The target is acyl-coenzyme A thioesterase THEM4 from Glycomyces, in a sequence that may be one domain of the whole protein.

Target sequence: MEDLELRRKAVAELGRELRSLMETVARTETPTEDLQELAGEVQRLEARFTGRRRERSEIPGVDVFPFGLRMYSPATGHGSAFAPPLEIEETEDGLVGRCALGVAHEGPPGYAHGGMSAMLLDELMGWACAAKGLPAMTIALDVRYQRPVPVEMPLLLRARVTGIEGRKITVSGSVVPEDDPQTILVAAEGRFVAPDLDRARSLFPGAKGYQN

The starting binder, a 64-residue minibinder: FLEKVYKVEALLKEVRELKKDPLLQEIFKGAQIIINMMKAGVDIPQKKLILHAIKSYLERVRAL

Structure prediction before any mutation:
């Protein structure tokens, strides 16, 4: 049996290197011929992953479902090449997330793609629901882009549950500069629905996984 | 922190005895695996938040 802690560390280390590579790729002005050769090297590296490939619906072996150990999450996963990743903690008023976005997440030059803010807020808001004991799925997310989000800027994200009405949960959130938290860059209001707490099927992989 | 982990484990044990639905038992197994990792000192990102979420979920299920 494989040591889960050792495997998680290896997954996280590889994820960190992949994120560094993605940032380098997005910034490079390396000559065309070198890029062509590098593409071949990446293809050969991919072929070195010779172990079994999990099925699309299969939980990764390093994860523990449903309680949020998601090593490949595009928002929080330390094993993800795509994640910033977002680091989340509790506060008295809700949840706070911290990250910075890279050039690999660029939309307009110098600024993060607006979809990155939406994805990170959706993730943080879902965790805010879970912290209330109501893991939930997003049914609506209303995002207002008040100011552009510079890449490489340390960000503070906030999410707070504003209402619980049966299985319906409303959450507010924002993205601000970490060093100027009174300036709102992005604001959002989300509506979430929790499945019945007795219906494990919607929260468990045997019921086709939990829907984020 | 570790004292909180043991308190949540006690709550898990209580709720498992009260709620015998086989489908819920799979969720409880997942919670126990995470609790065991925490007891063993495994480095888990957001461990305090995860523990709180497990606790809050169990409290709501107990109240049903």
């Amino acid at each position: 049996m494989e040591d889960l802690e050792l495997r998680r560390k290896a997954v996280a280390e590889l994820g960190r290197e992949l994120r560094s590579l993605m940032e380098t790729v997005a910034r490079t002005e390396t000559p065309t011929e070198d890029l062509q050769e590098l593409a071949g090297e990446v293809q050969r590296l991919e072929a070195r992953f010779t172990g079994r490939r999990r099925e699309r619906s299969e939980i990764p072996g390093v994860d523990v479902f449903p309680f949020g150990l998601r090593m490949y999450s595009p928002a929080t996963g330390h094993g993800s090449a795509f994640a910033p990743p977002l680091e989340i903690e509790e506060t008295e008023d809700g949840l706070v997330g911290r990250c910075a976005l890279g050039v690999a997440h660029e939309g307009p030059p110098g600024y993060a793609h607006g979809g990155m803010s939406a994805m990170l807020l959706d993730e943080l808001m879902g965790w805010a629901c879970a912290a209330k004991g109501l893991p939930a799925m997003t049914i609506a997310l209303d995002v207002r882009y008040q100011r552009p989000v510079p890449v490489e800027m340390p960000l503070l994200l906030r999410a707070r549950v504003t209402g619980i009405e049966g299985r319906k949960i409303t959450v507010s959130g924002s993205v601000v500069p970490e060093d100027d938290p009174q300036t709102i860059l992005v604001a959002a209001e989300g509506r979430f629905v929790a499945p019945d707490l007795d219906r494990a099927r919607s929260l468990f992989p045997g019921a086709k996984g939990y829907q984020n | 922190f570790l004292e909180k982990v043991y308190k949540v484990e006690a709550l898990l044990k209580e709720v498992r005895e009260l709620k015998k639905d086989p489908l819920l038992q799979e969720i409880f197994k997942g919670a126990q695996i995470i609790i065991n990792m925490m007891k063993a000192g495994v480095d888990i990102p957001q461990k305090k938040l995860i523990l709180h979420a497990i606790k809050s979920y169990l409290e709501r299920v107990r109240a049903l």

Every structure and every verdict below is a computer model's opinion of the interface, not something measured at the bench.

## Asp43→Pro

Is the Asp43→Pro variant a weaker or a stronger partner for the target? The template, meaning the best design so far, is the starting binder. Its Asp43 sits in the loop before helix 3, where its backbone hydrogen-bonds to the target's Arg8.

Weaker, the model predicts, so the template stays. Pro43 rests against the target's Glu5 instead, and the bond to Arg8 is gone. Proline has less backbone hydrogen-bonding capacity than other residues, which probably accounts for the loss.

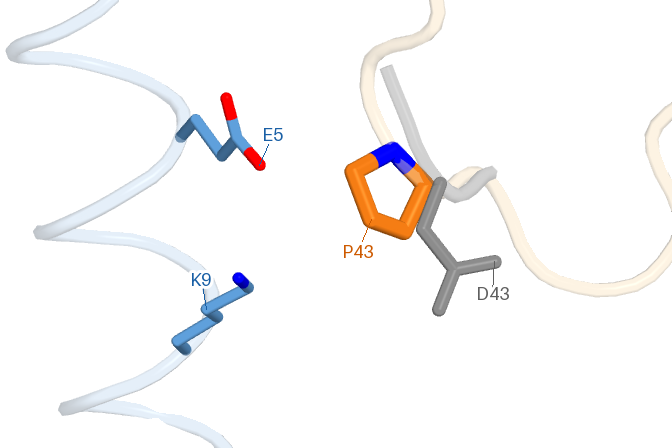
Asp43→Pro in the binder, with the old side chain in gray, the new one in orange and the target's Glu5 and Lys9 in blue. Throughout, dashed lines are the polar contacts of just the one model drawn; a bond that most other predictions lack is treated as absent in the text.

## Leu24→Asp with Tyr57→Trp

If Leu24→Asp and Tyr57→Trp were made together, would you call the result a stronger or a weaker binder? In the template, Leu24 on helix 2 lies against the target's Leu197, while Tyr57 on helix 3 covers Phe67 and Pro135.

Weaker, by prediction, and the template is kept. Asp24 has only a faint contact with the target's Ala200, and Trp57 keeps Phe67 but loses Pro135. New touches from the binder's Ile27 to Phe204 and Leu64 to Asp198 don't make up for it. A charged side chain is a poor match for greasy Leu197, which may be part of the trouble, but the pair can't be separated here.

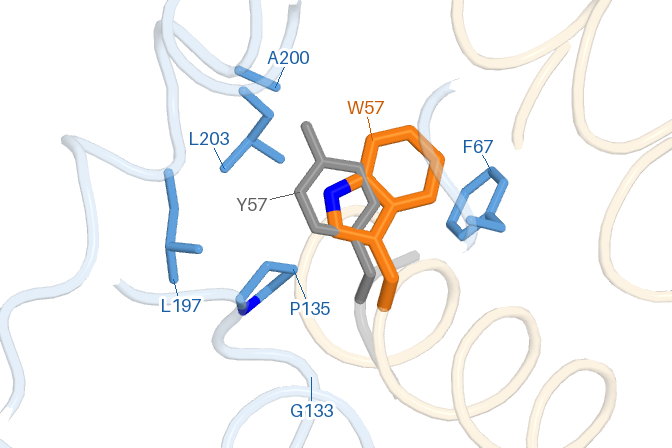
Tyr57→Trp in the binder, near the target's Phe67, Gly133, Pro135, Leu197, Ala200 and Leu203.

## Glu26→Gln with Met37→Tyr

Would swapping the template for the variant with Glu26→Gln and Met37→Tyr give us a better binder? Both positions are on helix 2. Glu26 has no lasting contact with the target; Met37 nestles against Leu4 and Leu69.

No, the prediction is a setback, and the template stands. Gln26 only grazes the target's Gly209 and Tyr210. Tyr37 holds on to Leu4 but gives up Leu69, and the binder's Pro45 loses the target's His78. Tyrosine is more polar than methionine, so it may suit this greasy spot less well, though Gln26 could also contribute.

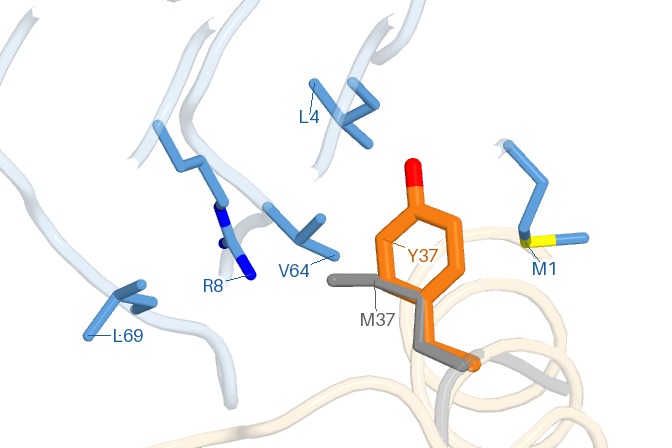
Met37→Tyr in the binder, near the target's Met1, Leu4, Arg8, Val64 and Leu69.

## Ile27→Leu

Would Ile27→Leu disrupt binding to the target? Ile27, on helix 2, presses against the target's Pro66 and Phe67. Leucine has the same atoms in a different arrangement, so what could go wrong?

Yes, binding is predicted to suffer, and isoleucine remains in the template. Leu27 still meets Pro66 but trades Phe67 for Phe204. Since size and greasiness are unchanged, the likely culprit is side-chain shape.

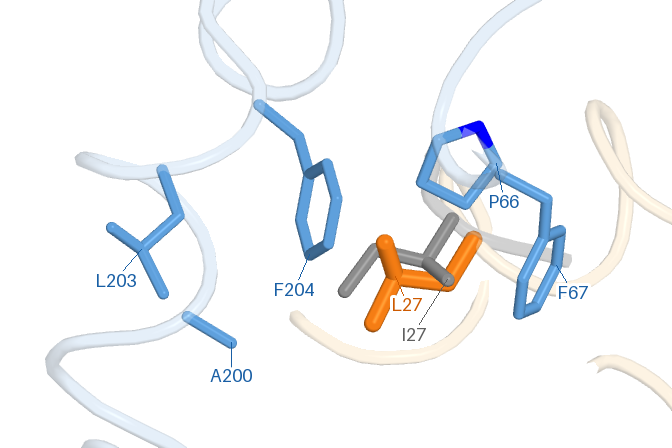
Ile27→Leu in the binder, near the target's Pro66, Phe67, Ala200, Leu203 and Phe204.

## Asp43→Gly with Leu64→Val

Do Asp43→Gly and Leu64→Val together weaken or strengthen binding to the target? We are back at the loop residue whose backbone bonds to the target's Arg8. Leu64, the binder's last residue, has no steady contact.

They weaken it, and by a large margin in the prediction; neither is carried forward. The model can't settle on a trustworthy placement, so there are no new contacts to read. Glycine is the most flexible residue and may loosen the loop, but that is only a guess with two mutations in play.

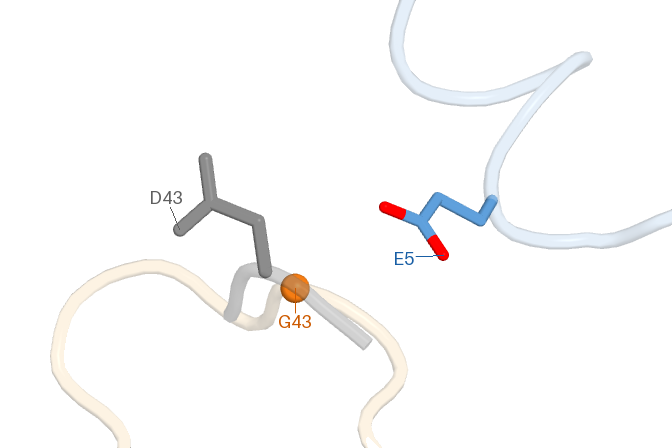
Asp43→Gly in the binder, beside the target's Glu5.

## His52→Arg with Tyr57→Asp

Is the variant with His52→Arg and Tyr57→Asp a weaker or a stronger partner? Both residues are on helix 3. His52 hydrogen-bonds to the target's Glu90, and Tyr57 lies on Phe67 and Pro135.

Much weaker, the model predicts, and the template is unchanged. No reliable docked arrangement emerges. Asp57 would put a charge where an aromatic ring met greasy neighbors, a plausible reason for failure, but the change at His52 may matter just as much.

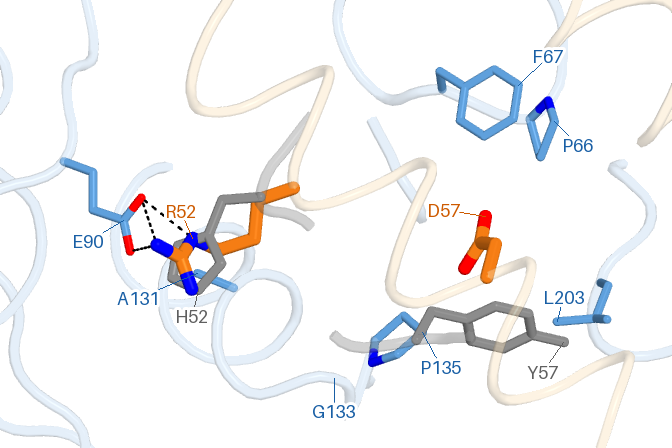
Tyr57→Asp and His52→Arg in the binder, near the target's Pro66, Phe67, Glu90, Ala131, Gly133, Pro135 and Leu203.

## Asp21→Ser with Glu26→Tyr

If Asp21→Ser and Glu26→Tyr were made, would you call the result a stronger or a weaker binder? Asp21 is in the loop before helix 2 and Glu26 is on that helix. Neither has a steady contact in the template, so there seems little to lose.

Weaker, by prediction, and both mutations are dropped. Ser21 still touches nothing lasting, while Tyr26 gains the target's Ala207 and Tyr210. More contact, yet a worse verdict: the contacts don't explain this one.

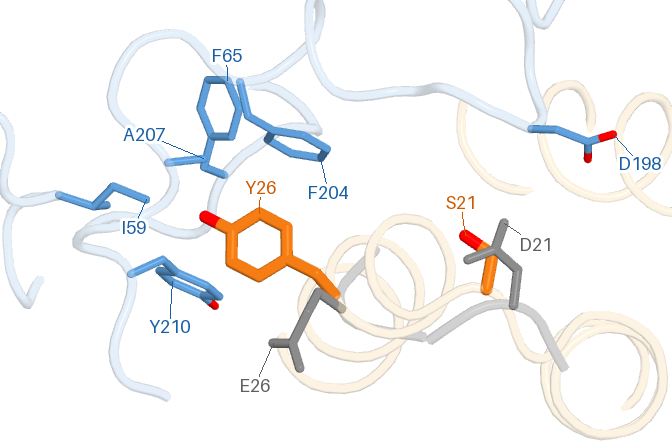
Glu26→Tyr and Asp21→Ser in the binder, near the target's Ile59, Phe65, Asp198, Phe204, Ala207 and Tyr210.

## Leu24→Ala with Val42→Phe

Would swapping the template for the variant with Leu24→Ala and Val42→Phe improve our binder? Leu24 touches the target's Leu197 from helix 2. Val42, in the loop before helix 3, leans on Glu5.

No, it is a severe setback in the prediction, and the template stays. The model offers no dependable pose. Alanine is smaller than leucine and would cover less of Leu197, which may hurt, but the result can't be pinned on either mutation.

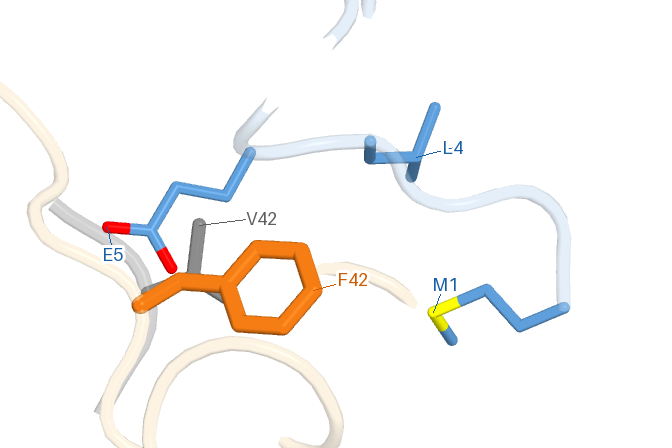
Val42→Phe in the binder, near the target's Met1, Leu4 and Glu5.

## Pro45→Glu with Tyr57→Val

Would Pro45→Glu and Tyr57→Val disrupt binding to the target? Pro45, in the loop, touches the target's His78. Tyr57 again covers Phe67 and Pro135.

Yes, binding is predicted to be badly disrupted, and neither mutation is kept. Again the model finds no placement it trusts. Valine is smaller than tyrosine and has no aromatic ring, so it probably covers Phe67 less well, though Glu45 may share the blame.

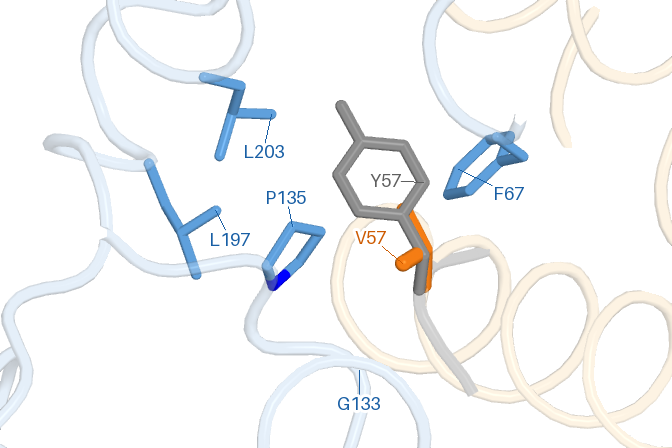
Tyr57→Val in the binder, near the target's Phe67, Gly133, Pro135, Leu197 and Leu203.

## Tyr57→Leu with Arg60→Met

Do Tyr57→Leu and Arg60→Met weaken or strengthen binding? Besides Tyr57 on Phe67 and Pro135, this variant changes Arg60, near the end of helix 3. Arg60's side chain hydrogen-bonds to the backbone of the target's Lys132 and lies along Lys132, Gly133 and Leu134.

They weaken it greatly, according to the prediction, and the template holds. No reliable pose remains to inspect. Methionine can't replace arginine's charge or its hydrogen bonding, a likely cost, but the loss of Tyr57 is mixed in with it.

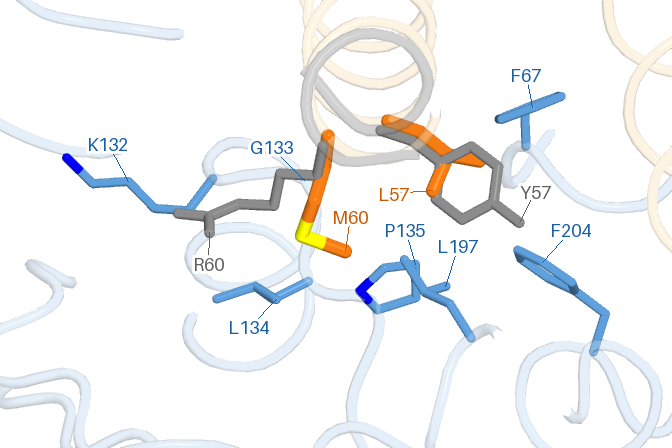
Arg60→Met and Tyr57→Leu in the binder, near the target's Phe67, Lys132, Gly133, Leu134, Pro135, Leu197 and Phe204.

## Met37→Phe with Asp43→Glu

Is the variant with Met37→Phe and Asp43→Glu a weaker or a stronger partner? Met37 touches the target's Leu4 and Leu69; Asp43 has its backbone bond to Arg8.

Weaker, by prediction, so the template is unchanged. Phe37 actually reaches further, touching Leu4, Arg8, Val64 and Leu69. Glu43, however, makes only slight contact with Glu5 and Arg8, and the backbone bond is missing. That missing bond may outweigh the gain at 37, although the two aren't tested apart.

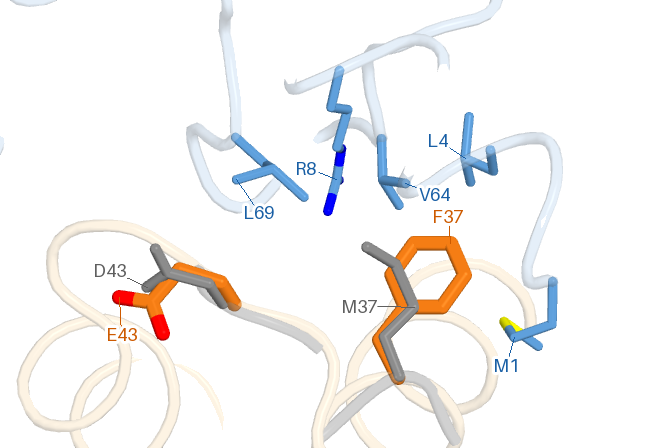
Met37→Phe and Asp43→Glu in the binder, near the target's Met1, Leu4, Arg8, Val64 and Leu69.

## Ala53→Ile

If Ala53→Ile were made, would you call the result a stronger or a weaker binder? Ala53, on helix 3, is a small residue touching the target's Ala130.

Stronger, the model predicts, and this variant becomes the template. Ile53 meets the target's Phe67, Trp127, Ala130 and Ala131. Elsewhere, the binder's Met37 gains Met1 and Gln46 gains a hydrogen bond to Glu87. The larger greasy side chain likely covers more of a greasy patch.

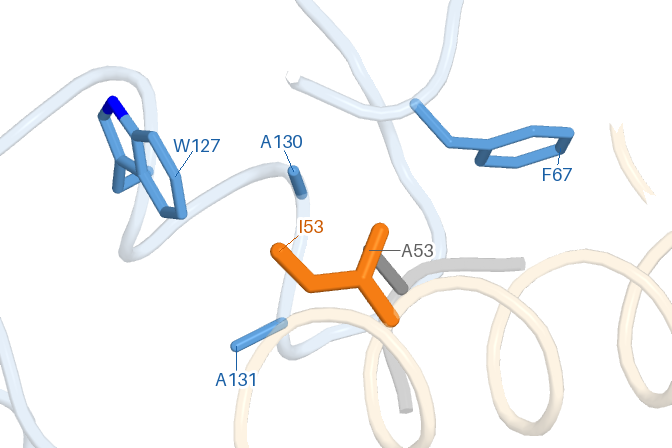
Ala53→Ile in the binder, near the target's Phe67, Trp127, Ala130 and Ala131.

## Ala31→Asp

Would swapping the new template, with its Ile53, for the Ala31→Asp variant improve our binder? Ala31, on helix 2, sits against the target's Phe67.

No, the prediction is a heavy setback, and Ala31 stays. The model has no trustworthy pose for the variant. Only one residue changes, so the inference is fairly direct: a negative charge probably doesn't belong against Phe67.

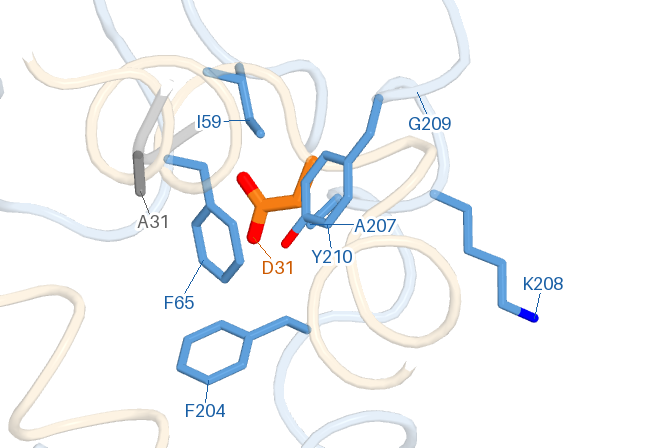
Ala31→Asp laid onto the earlier design's pose, near the target's Ile59, Phe65, Phe204, Ala207, Lys208, Gly209 and Tyr210.

## Leu23→Phe with Gly30→Asn

Would Leu23→Phe and Gly30→Asn disrupt binding to the target? Both are on helix 2. In the template, Leu23 touches Leu197 and Arg201, while Gly30 has only light contact with Val64, Phe65 and Phe67.

No, they are predicted to enhance it, and both join Ile53 in the template. Phe23 adds Ala200 to its contacts. Asn30 touches Val64, and its side chain hydrogen-bonds to the backbone of the target's Phe65 and Gly209. There is a price: the binder's Ile33 exchanges Val64 for Tyr210, and Ile53 lets go of Phe67. A larger aromatic and a new polar side chain both look helpful, but their shares are unknown.

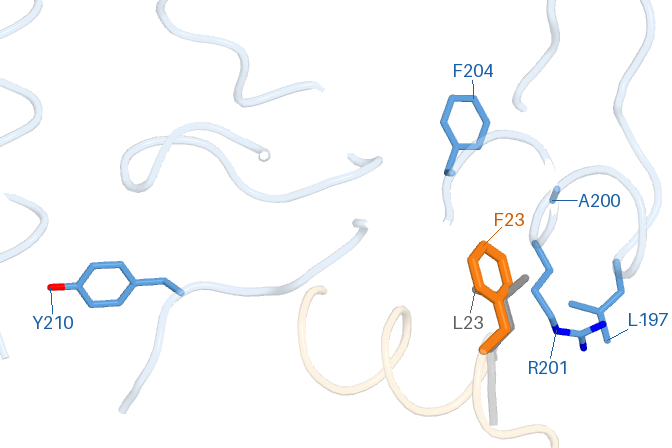
Leu23→Phe in the binder, near the target's Leu197, Ala200, Arg201, Phe204 and Tyr210.

## Ile27→Leu with His52→Pro

Do Ile27→Leu and His52→Pro weaken or strengthen binding? Ile27 touches the target's Pro66 and Phe67. His52 hydrogen-bonds to Glu90 and to the backbone of Ala131.

They weaken it drastically in the prediction, and the template remains. No dependable pose survives. Proline tends to break helices and can't supply histidine's side-chain hydrogen bonds, so it is a reasonable suspect, but Leu27 is present too.

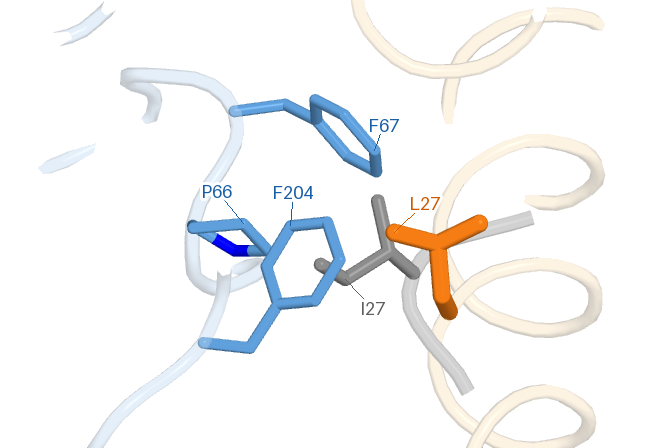
Ile27→Leu in the binder, near the target's Pro66, Phe67 and Phe204.

## Ile33→Tyr

Is the Ile33→Tyr variant a weaker or a stronger partner? Ile33, on helix 2, touches the target's Gly209 and Tyr210.

Apparently neither: the prediction is about level, and Ile33 is retained. Tyr33 hydrogen-bonds to the target's Arg8 and touches Val64 and Tyr210. The binder's Glu26 and Lys29 both reach Gly209, and Asn30 bonds to the backbone of Tyr210. In exchange, Ile34 loses Leu69 and Met37 loses both Leu4 and Leu69. Polar gains and greasy losses may roughly cancel.

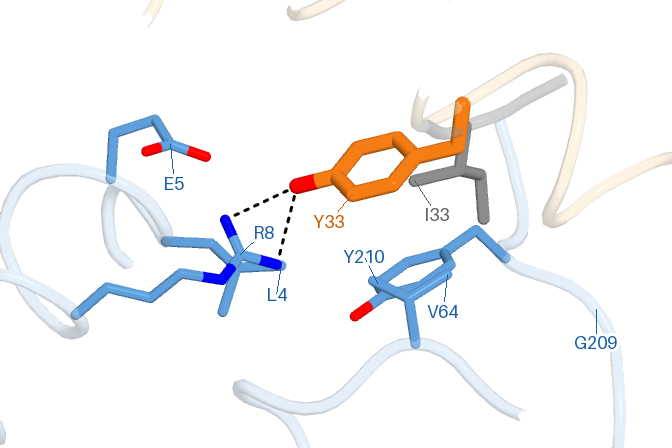
Ile33→Tyr in the binder, near the target's Leu4, Glu5, Arg8, Val64, Gly209 and Tyr210.

## Leu18→Glu with Val42→Phe

If Leu18→Glu and Val42→Phe were made, would you call the result a stronger or a weaker binder? Leu18, on helix 1, has no steady contact with the target. Val42 leans on Glu5.

Stronger, the model predicts, and both mutations enter the template. Glu18 still touches nothing lasting, but Phe42 spreads over the target's Met1, Leu4, Glu5 and Arg8. The binder's Phe23 gains Ala207, and Asp43's backbone bonds to Arg8. The larger aromatic at 42 is the likelier contributor, though Glu18 isn't ruled out.

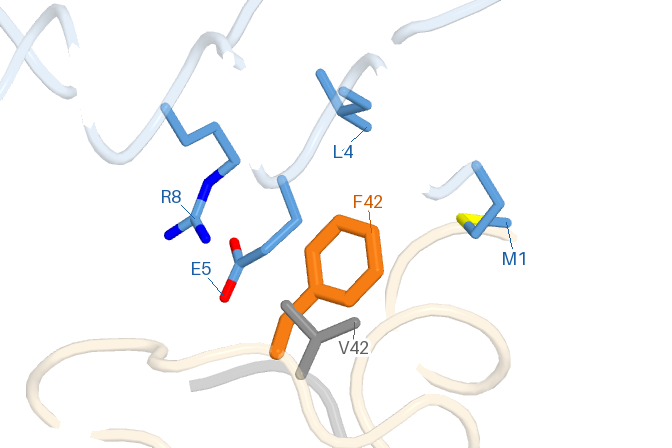
Val42→Phe in the binder, near the target's Met1, Leu4, Glu5 and Arg8.

## What this target wants

The last template is the overall best, predicted to be far better than the start. It carries Leu18→Glu, Leu23→Phe, Gly30→Asn, Val42→Phe and Ala53→Ile.

The final design: FLEKVYKVEALLKEVREEKKDPFLQEIFKNAQIIINMMKAGFDIPQKKLILHIIKSYLERVRAL

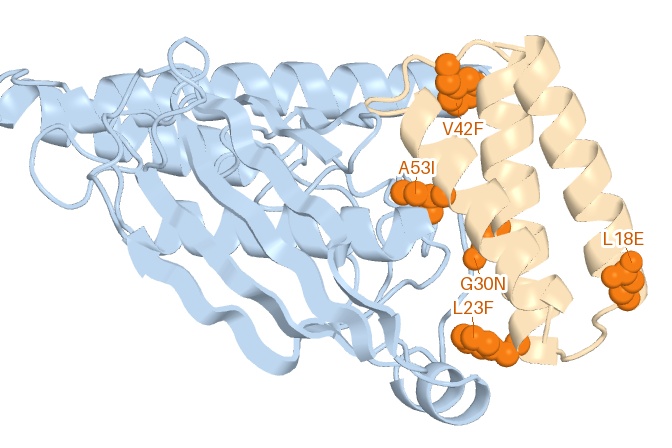
The whole final complex, with the target in pale blue, the binder in pale orange and the side chains that differ from the start as orange spheres.

So what do the predictions favor? Along helix 2, greasy side chains at 23, 24, 27, 34 and 37 meet the target's greasy surface. Phenylalanine at 23 and asparagine at 30 look good as a pair. Keep isoleucine at 27, where leucine alone does worse, and keep 31 small and uncharged, since aspartate there fails badly. Position 33 tolerates isoleucine or tyrosine.

In the loop, phenylalanine at 42 seems useful against Met1 and Leu4, although it appears in both a failed pair and a successful one, so its partners matter. Keep Asp43: proline alone does worse, and glycine and glutamate each appear in weaker pairs.

On helix 3, a larger greasy residue at 53 is the clearest single gain. Tyr57 is best left alone, as every variant that replaces it fares worse, always alongside another mutation. His52 and Arg60 supply hydrogen bonds to the target, and variants that remove them do badly, again only in pairs.

Above all, avoid placing charge against Phe67, and don't count contacts alone: Tyr26 gains neighbors in a variant that is still predicted to be weaker.